# A minibinder on the helical face of Cbei_0205

The binder covered a mostly helical surface near the N-terminus of Cbei_0205, an uncharacterized protein from Clostridium beijerinckii. Hydrophobic side chains lay in the middle of this patch, with acidic residues at one end and lysines at the other. Every structure and binding effect described here was predicted by computation, not measured.

Target sequence, possibly one domain of the protein: MDRFNCILNDTEYIYYLKRNKKFEKDRKFCKHNLKHFLDVARIAQLINLEESLGFNKEIIYTTAILHDIGKSLQYENGTPHEISSWEISKEILHNYRYNEEEIEIIKQGILGHRDKKSENFAQLMYRADKLSRLCISCKSIDECNWGDEKKNFKIYY

Starting binder: LDEAAARLVGGGEEELLRAAREFRREVTRYNRNLFFFPGFSKDEALNDRYDEAILLAREFRRLERKYRRSGGDRRYLEAMAATLVEAERIVAQ

Predicted structure:
């Protein structure tokens, strides 16, 4: 977990994390902050253990904190955030000595986390992201335009 | 080249890189604390200067990579010194 914790203090990571908060300042719907990212990480690791999927914990956590880091660029200019998140993450991962196999897994997780048809590691991240949603306590649920398949009203983890 | 930047270059590559890495760490830590701890600082002018300085901290990291990839091209060393002086002056105001 040493590399994961180094990312949380990385200059690029902190810069983009602040941008997400700035662009979400007045957002009344789900926000893309570190609390959310850590919920996704913990849920994904619980699934990984319960289903014996055999994925590495640090890779799960690293993918979770990076998967939406590019959200500010989607607000700003419409670039899909999974693409921007991957582009930002590529530079960060090289700085902290993730190997090529690890980087490819993380790439798949970031790029596929919005796709319910994803497979393997990307499907784990998709499932965890969906299950992290707290629609049961959302004060803006009546105004939310998401379809029911994107919402989550039960606590499973 | 700014006189302060020229002195940093004249003090040697090792000292310049150490000072800049320390400054980048400081700027990153200040911005992290502003992000995670509401009420960390109510000095809005200083907070804005540290928010601006993170852009220069990112630029310094980019210049350092170019310096190493070039085999020590002095133009990047001078640009790093100028960036550090600018960033330090911004937060010191």
């Amino acid at each position: 977990m040493d590399r994961f914790n180094c990312i949380l203090n990385d200059t690029e990571y902190i810069y983009y994390l602040k941008r997400n908060k700035k662009f979400e300042k007045d957002r009344k719907f789900c926000k893309h902050n570190l609390k959310h990212f850590l919920d996704v990480a913990r849920i994904a690791q619980l699934i990984n253990l319960e289903e014996s999927l055999g994925f590495n914990k640090e890779i799960i956590y690293t993918t979770a904190i990076l998967h939406d880091i590019g959200k500010s660029l989607q607000y700003e200019n419409g670039t899909p955030h999974e693409i921007s998140s991957w582009e930002i993450s590529k530079e960060i991962l090289h700085n902290y000595r993730y190997n090529e196999e690890e980087i490819e897994i993380i790439k798949q997780g970031i790029l596929g986390h919005r796709d319910k048809k994803s497979e393997n590691f990307a499907q784990l991240m998709y499932r965890a992201d969906k299950l992290s949603r707290l629609c049961i306590s959302c004060k803006s649920i009546d105004e939310c335009n998401w379809g029911d398949e994107k919402k989550n009203f039960k606590i499973y983890y | 080249l700014d006189e302060a930047a020229a002195r940093l270059v004249g003090g040697g590559e090792e000292e310049l890189l150490r000072a800049a890495r320390e400054f980048r760490r400081e700027v990153t830590r200040y911005n992290r604390n502003l992000f995670f701890f509401p009420g960390f600082s109510k000095d809005e002018a200083l907070n804005d200067r540290y928010d601006e300085a993170i852009l220069l901290a990112r630029e310094f990291r980019r210049l350092e990579r170019k310096y190493r990839r070039s085999g020590g091209d002095r133009r990047y060393l001078e640009a790093m010194a100028a960036t550090l002086v600018e960033a330090e002056r911004i937060v010191a105001q």

The binder faced the target with its second and third helices. Each variant was made from, and compared with, the best design so far, called the incumbent. Edits always refer to binder residues.

## Around the target's Thr11 and Ile14

The first variant combined Arg24→Asp, Asp51→Glu and Arg58→Val. Arg24 had rested on target Thr11, Asp51 had formed a salt bridge with target Lys18, and Arg58 had paired with target Glu12 while lying against Tyr15. The variant was predicted to bind better and became the incumbent. Asp24 added a hydrogen bond to Thr11, Glu51 added packing to the Lys18 bridge, and Val58 touched Glu12 and Tyr15. Binder Arg62 also gained a hydrogen bond to target Tyr16. A closer fit may have outweighed the lost charge pair, though no single edit could be credited.

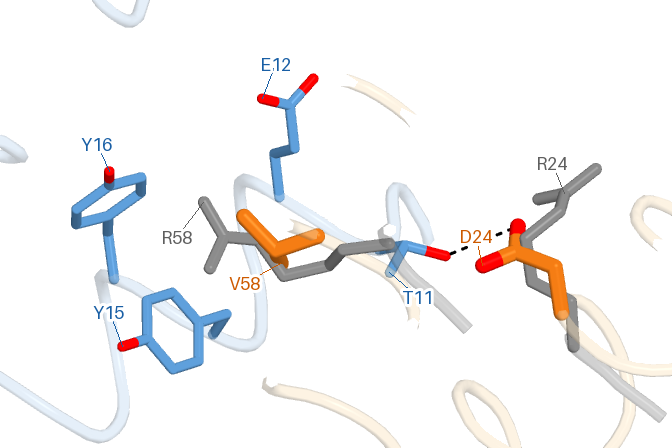
Arg58→Val and Arg24→Asp near target Thr11, Glu12, Tyr15 and Tyr16, with old side chains gray, new ones orange and target residues blue. Throughout, dashed lines are the polar contacts of just the one model drawn; the discussion ignores those that don't recur across predictions.

Phe36→Tyr added a hydroxyl to a ring that sat against target Leu34. The modelled interaction probably got weaker, so Phe36 stayed. Tyrosine kept that contact and hydrogen-bonded to the backbone of target Leu8, but binder Ile54 lost target Ile14. The new bond may not have repaid the cost of stripping water from the hydroxyl.

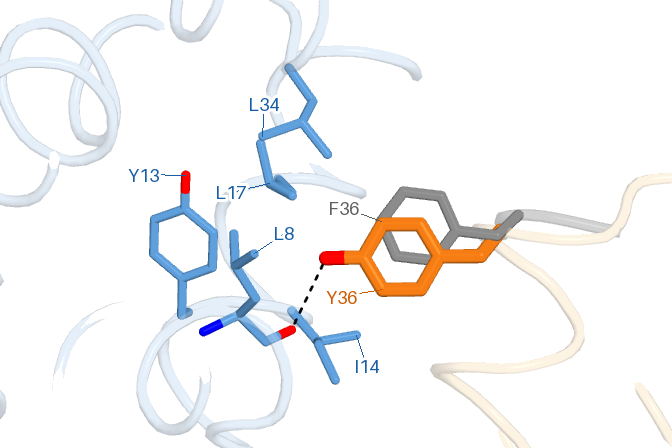
Phe36→Tyr beside target Leu8, Leu17 and Leu34.

Arg32→Ile came with Arg65→Lys. Arg32 had hydrogen-bonded to target Asn9 and covered Ile14, while Arg65 had bridged target Glu12 and Glu91. This pair was predicted to bind far worse. Ile32 touched Asn9 and Ile14 without the hydrogen bond, and Lys65 paired only with Glu91. Either lost polar link could have contributed.

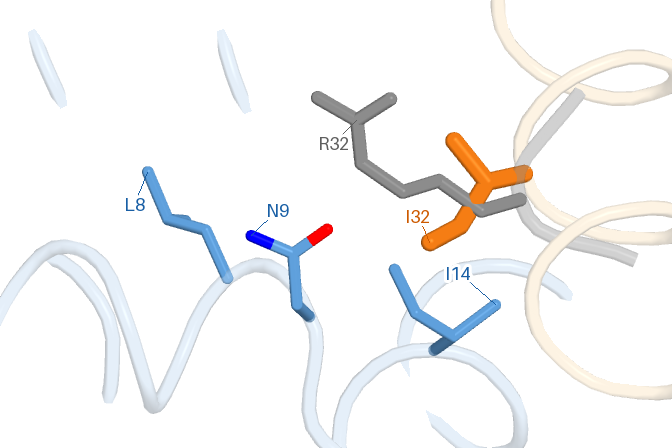
Arg32→Ile beside target Leu8, Asn9 and Ile14.

Ile54→Trp, Val58→Trp and Arg65→Asn altered the third helix. On the target, Ile54 had contacted Thr11, Ile14 and Tyr15, Val58 had met Glu12 and Tyr15, and Arg65 had held Glu12 and Glu91. The modelled interaction became far weaker. The binder could not be placed reliably, so crowding by the tryptophans remained only a plausible cause.

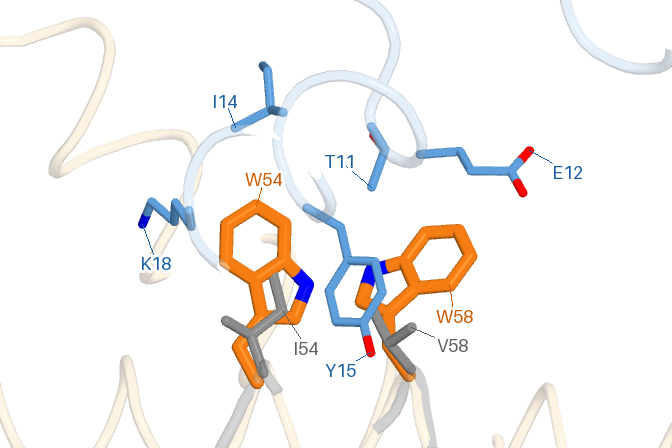
Ile54→Trp and Val58→Trp near target Thr11, Glu12 and Tyr15, with the old binder overlaid on the new pose.

## The target's Lys18 and its neighbours

Asn31→Trp replaced a hydrogen-bond partner of target Lys18. The result was predicted to bind far worse. Tryptophan lay against the lysine without that bond, and binder Asp24 and Thr28 lost contacts with target Thr11, suggesting that the large ring disturbed the seating of the helix.

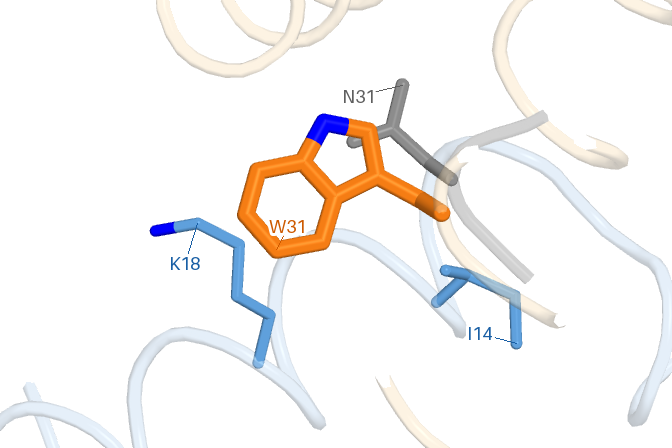
Asn31→Trp beside target Ile14 and Lys18.

Thr28→Ala, Asn31→Ala and Glu51→Asp all shortened side chains. Thr28 had hydrogen-bonded to target Thr11, and the other two had engaged target Lys18. Together they weakened the modelled interaction. Ala28 still touched Thr11, Ala31 only grazed target Ile14, and Asp51 kept the salt bridge without the packing. The missing hydrogen bonds were a likely part of the cost.

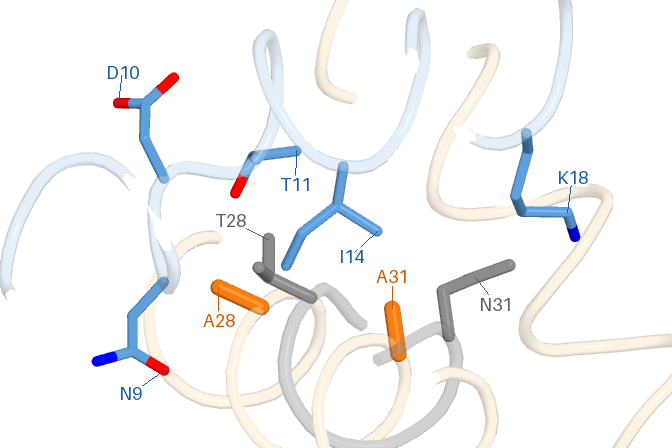
Thr28→Ala and Asn31→Ala near target Thr11, Ile14 and Lys18.

Thr28→Leu, Arg32→Trp and Phe35→Glu ran along the second helix. Thr28 had engaged target Thr11, Arg32 target Asn9 and Ile14, and Phe35 target Leu17, Lys18 and Lys21. Predicted binding was about the same, and the incumbent stayed. Leu28 moved onto Asn9 and Ile14, Trp32 hydrogen-bonded to Asn9 and the backbone of target Leu8, and Glu35 paired with Lys21. Gains may have balanced losses.

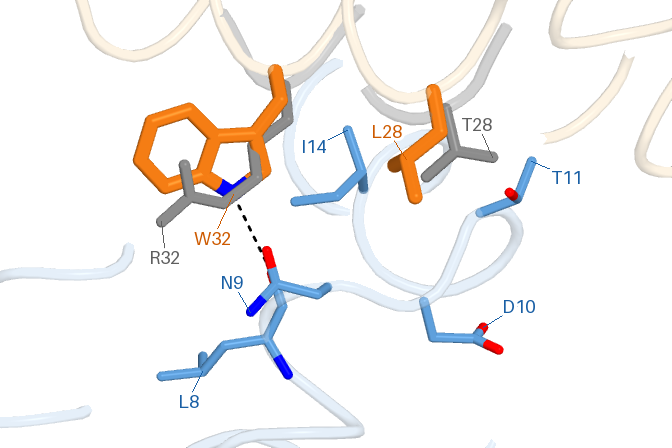
Thr28→Leu and Arg32→Trp near target Leu8, Asn9, Thr11 and Ile14.

## The charged ends of the patch

Another variant joined Glu51→Gln, Arg61→Phe and Arg62→Ile. Glu51 had paired with target Lys18, Arg61 had bridged target Asp10 and Glu12 and hydrogen-bonded to Thr11, and Arg62 had bonded to target Tyr16. It was predicted to bind far worse. No dependable arrangement of the complex emerged, perhaps because complementary charges were removed at both ends of the patch.

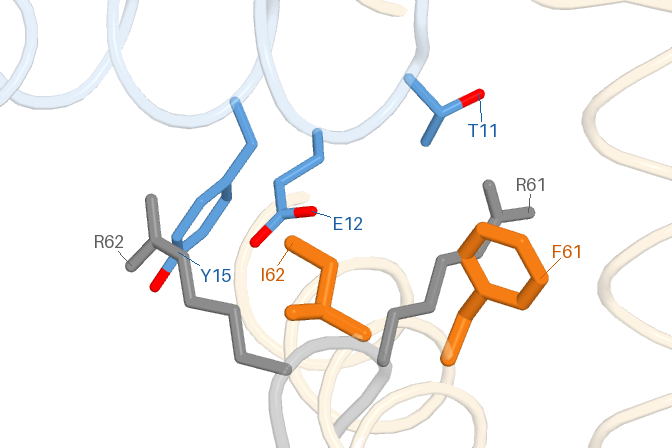
Arg61→Phe and Arg62→Ile near target Thr11, Glu12 and Tyr15, with the old binder overlaid on the new pose.

Phe35→Glu was then made alone, removing the ring from target Leu17, Lys18 and Lys21. The modelled interaction hardly changed, and the edit was not kept. Glutamate lost Leu17 but stayed against Lys18 and formed a salt bridge with Lys21. Binder Phe36 picked up target Ile14 and Leu17, which may have helped compensate.

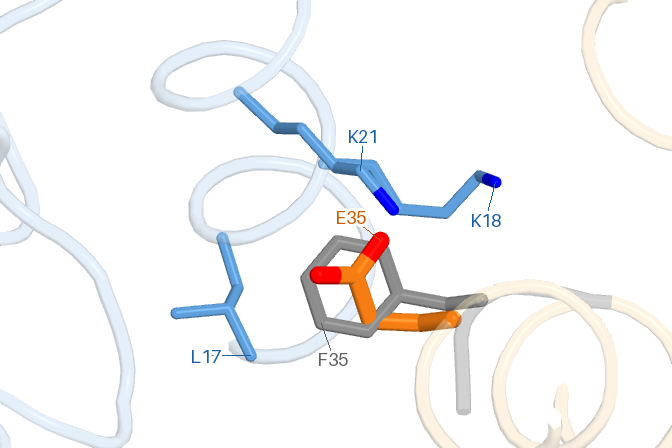
Phe35→Glu beside target Leu17, Lys18 and Lys21.

## Packing around the target's Tyr15 and Leu17

Val58→Tyr was paired with Arg69→Tyr. Val58 had sat against target Glu12 and Tyr15, whereas Arg69 had only brushed target Glu91. A far weaker modelled interaction followed, with no trustworthy placement of the binder. As with the earlier tryptophan, position 58 may have lacked room for a ring, though neither edit there was tested alone.

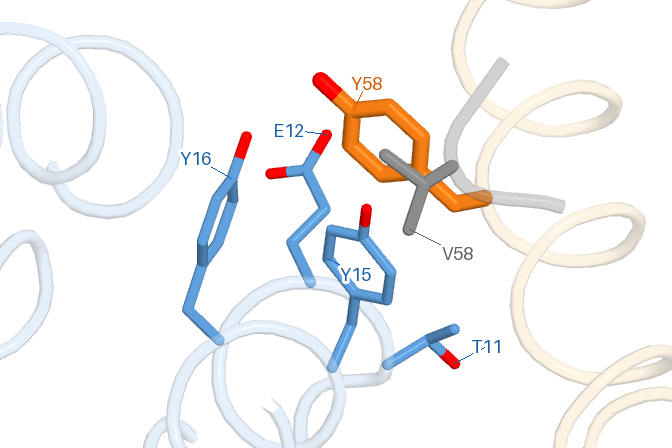
Val58→Tyr among target Thr11, Glu12, Tyr15 and Tyr16.

Leu55→Ala trimmed a side chain that leaned on target Tyr15. This variant was predicted to bind better and took over as incumbent. Alanine still touched Tyr15, so the contacts did not explain the gain. Its strong preference for helices, or relief of crowding, might have helped.

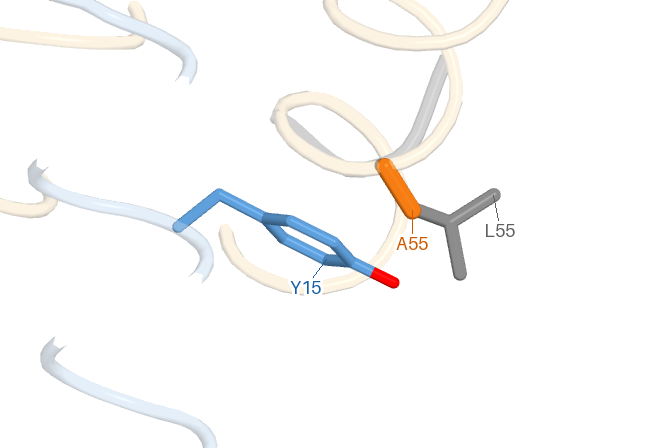
Leu55→Ala beside target Tyr15.

Phe35→Leu and Ile54→Leu came together. Phe35 had covered target Leu17, Lys18 and Lys21, and Ile54 target Thr11, Ile14 and Tyr15. The modelled interaction got stronger, and both edits were carried forward. Leu35 kept the ring's partners and gained a backbone hydrogen bond with Lys21. Leu54 touched only Tyr15, while binder Thr28 took up Ile14. The helices may have settled more comfortably, through either edit or both.

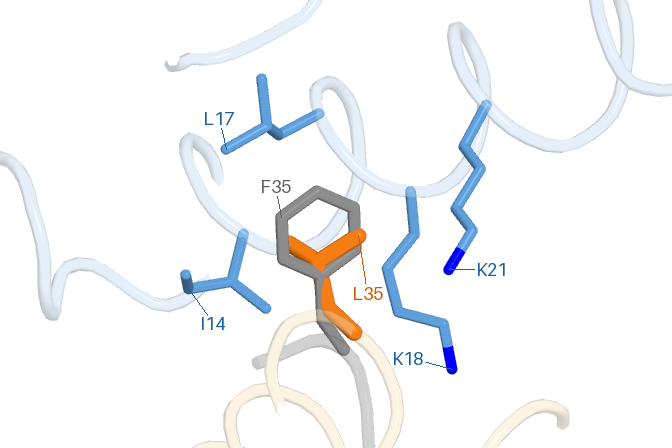
Phe35→Leu near target Ile14, Leu17, Lys18 and Lys21.

## The rim and the target's Glu91

Arg29→Asp reversed the charge of a residue with no lasting target contact. Predicted binding stayed much as it was, and Arg29 was retained. Aspartate found no steady partner either, consistent with a position outside the interface.

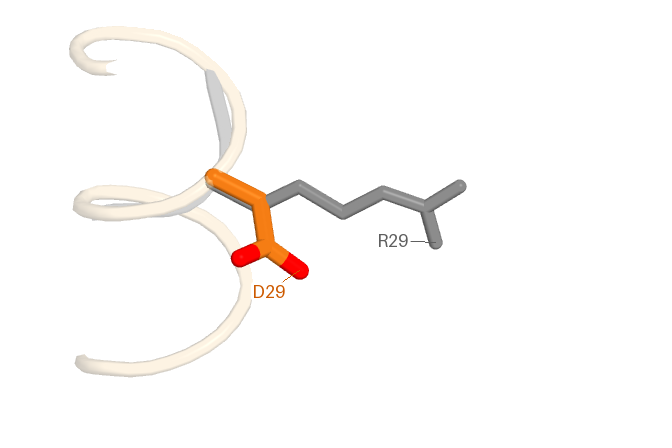
Arg29→Asp, with no target residue near enough to draw.

Arg65→Lys, now by itself, changed the residue spanning target Glu12 and Glu91. The variant was predicted to bind worse. Lysine held only Glu91, and binder Glu51 lost its salt bridge to target Lys18. Arginine's broad guanidinium group apparently offered a reach that positive charge alone could not replace.

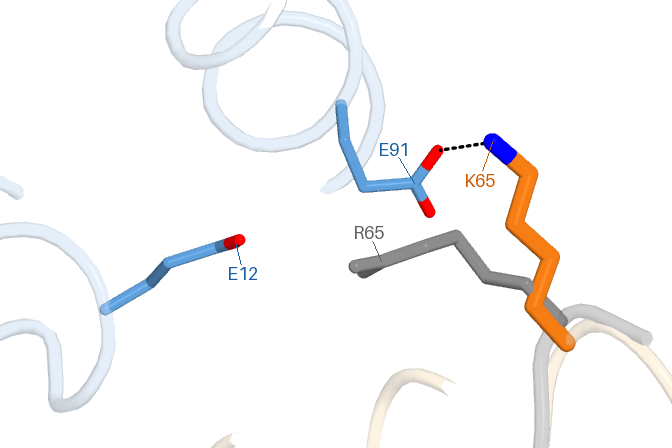
Arg65→Lys beside target Glu12 and Glu91.

Arg69→Tyr replaced a residue that, in this incumbent, formed a salt bridge with target Glu91. The modelled interaction was essentially unchanged, so arginine stayed. Tyrosine made no persistent contact, suggesting that this peripheral bridge was dispensable and that Val58→Tyr had been the costlier half of the earlier pair.

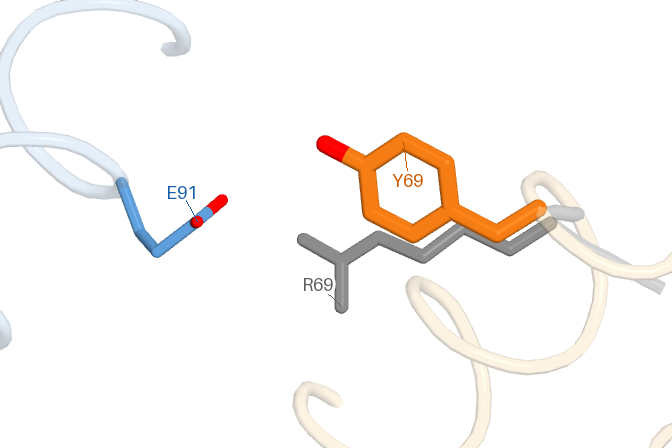
Arg69→Tyr near target Glu91.

## Side chains surrounding the target's Lys18

Thr28→Met, Asn31→Tyr and Glu51→Trp introduced larger side chains. Thr28 had contacted target Thr11 and Ile14, while Asn31 and Glu51 had made polar links to target Lys18. The combination was predicted to bind far worse. Its placement was too uncertain to assign contacts, but added bulk and lost polar partners were both possible causes.

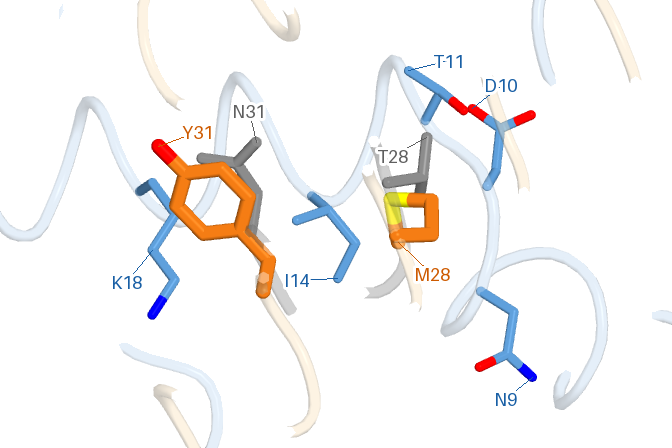
Thr28→Met and Asn31→Tyr near target Thr11, Ile14 and Lys18.

Asn31→Gln added a methylene to the side chain that hydrogen-bonded to target Lys18. The modelled interaction weakened. Glutamine preserved the bond, but binder Glu51 lost its hold on the same lysine. The extra length probably upset an arrangement in which both binder residues could share Lys18.

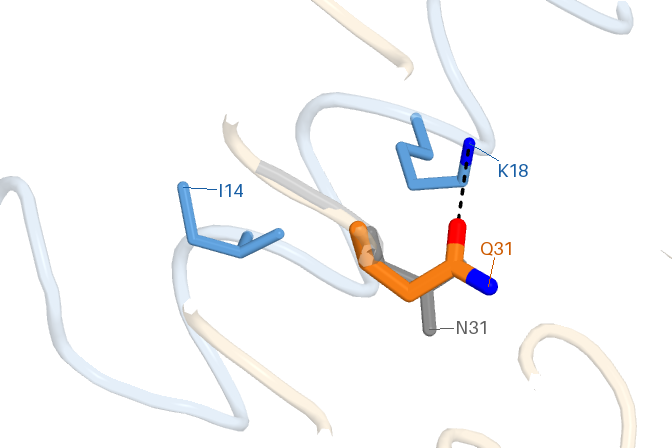
Asn31→Gln beside target Ile14 and Lys18.

Glu51→Tyr, Leu54→Ala and Arg62→Ile changed the partners of target Lys18, Tyr15 and Tyr16, respectively. This variant was predicted to bind worse. Tyr51 spread over target Tyr15, Lys18 and Lys22, Ala54 scarcely reached Tyr15, and Ile62 had no stable partner. The new packing seemingly did not make up for the lost salt bridge, hydrogen bonds and leucine contact.

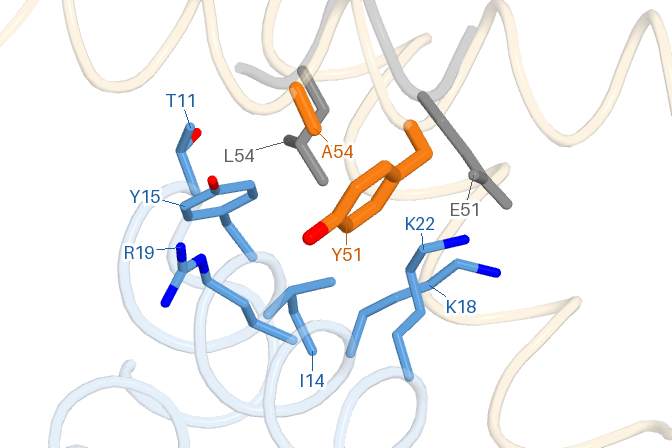
Glu51→Tyr and Leu54→Ala near target Tyr15, Lys18 and Lys22.

Leu34→Trp enlarged a binder residue that had only skimmed target Lys18 and Lys21. The modelled interaction got weaker. Tryptophan settled against Lys18, while binder Asn31 lost its packing there and binder Arg69 lost its bridge to target Glu91. The ring may have competed with a neighbour that already fitted well.

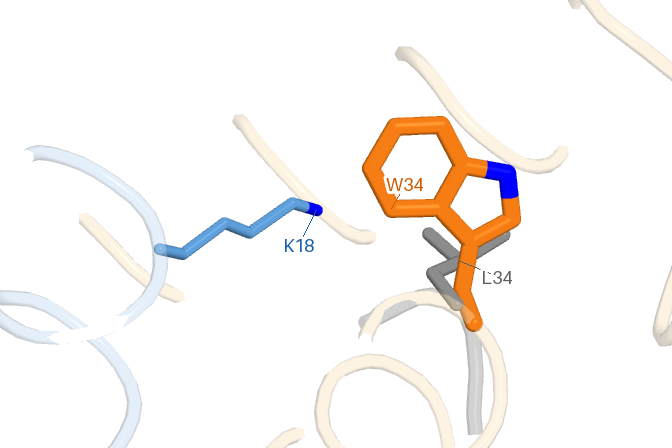
Leu34→Trp on the binder, beside target Lys18.

## The interface as a whole

The best design carried Arg24→Asp, Phe35→Leu, Asp51→Glu, Ile54→Leu, Leu55→Ala and Arg58→Val, and was predicted to bind far better than the start.

Its sequence: LDEAAARLVGGGEEELLRAAREFDREVTRYNRNLLFFPGFSKDEALNDRYEEALALAVEFRRLERKYRRSGGDRRYLEAMAATLVEAERIVAQ

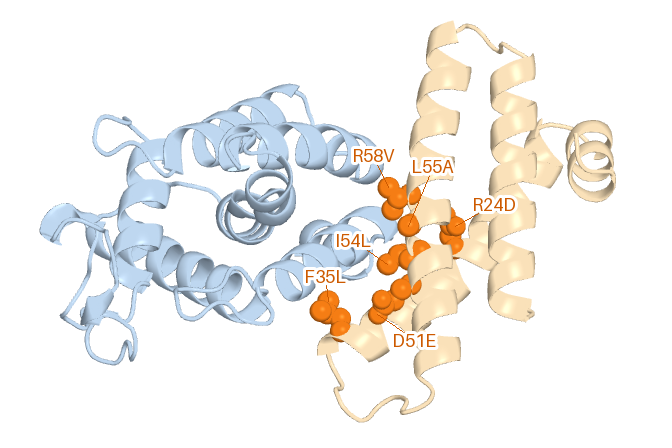
The final complex, with the target pale blue, the binder pale orange and side chains that differ from the start as orange spheres.

The predictions favored modestly sized side chains over the target's hydrophobic middle: Leu35, Leu54 and Val58 on the binder, with Ala55 alongside and probably phenylalanine rather than tyrosine at 36. Position 35 also tolerated glutamate. Around this core, they favored binder Asn31 and Glu51 sharing target Lys18, and binder Arg61 and Arg65 facing target Asp10, Glu12 and Glu91. Binder Thr28, Arg32 and Arg62 supplied hydrogen bonds, though they were edited only in groups, and positions 29 and 69 seemed to matter little.

The predictions argued against large rings at binder positions 31 and 34 and, on the evidence of combined edits, at 51, 54, 58 and 61. They also disfavored the conservative edits Asn31→Gln and Arg65→Lys, suggesting that this surface asked for a particular length and shape as well as matching chemistry.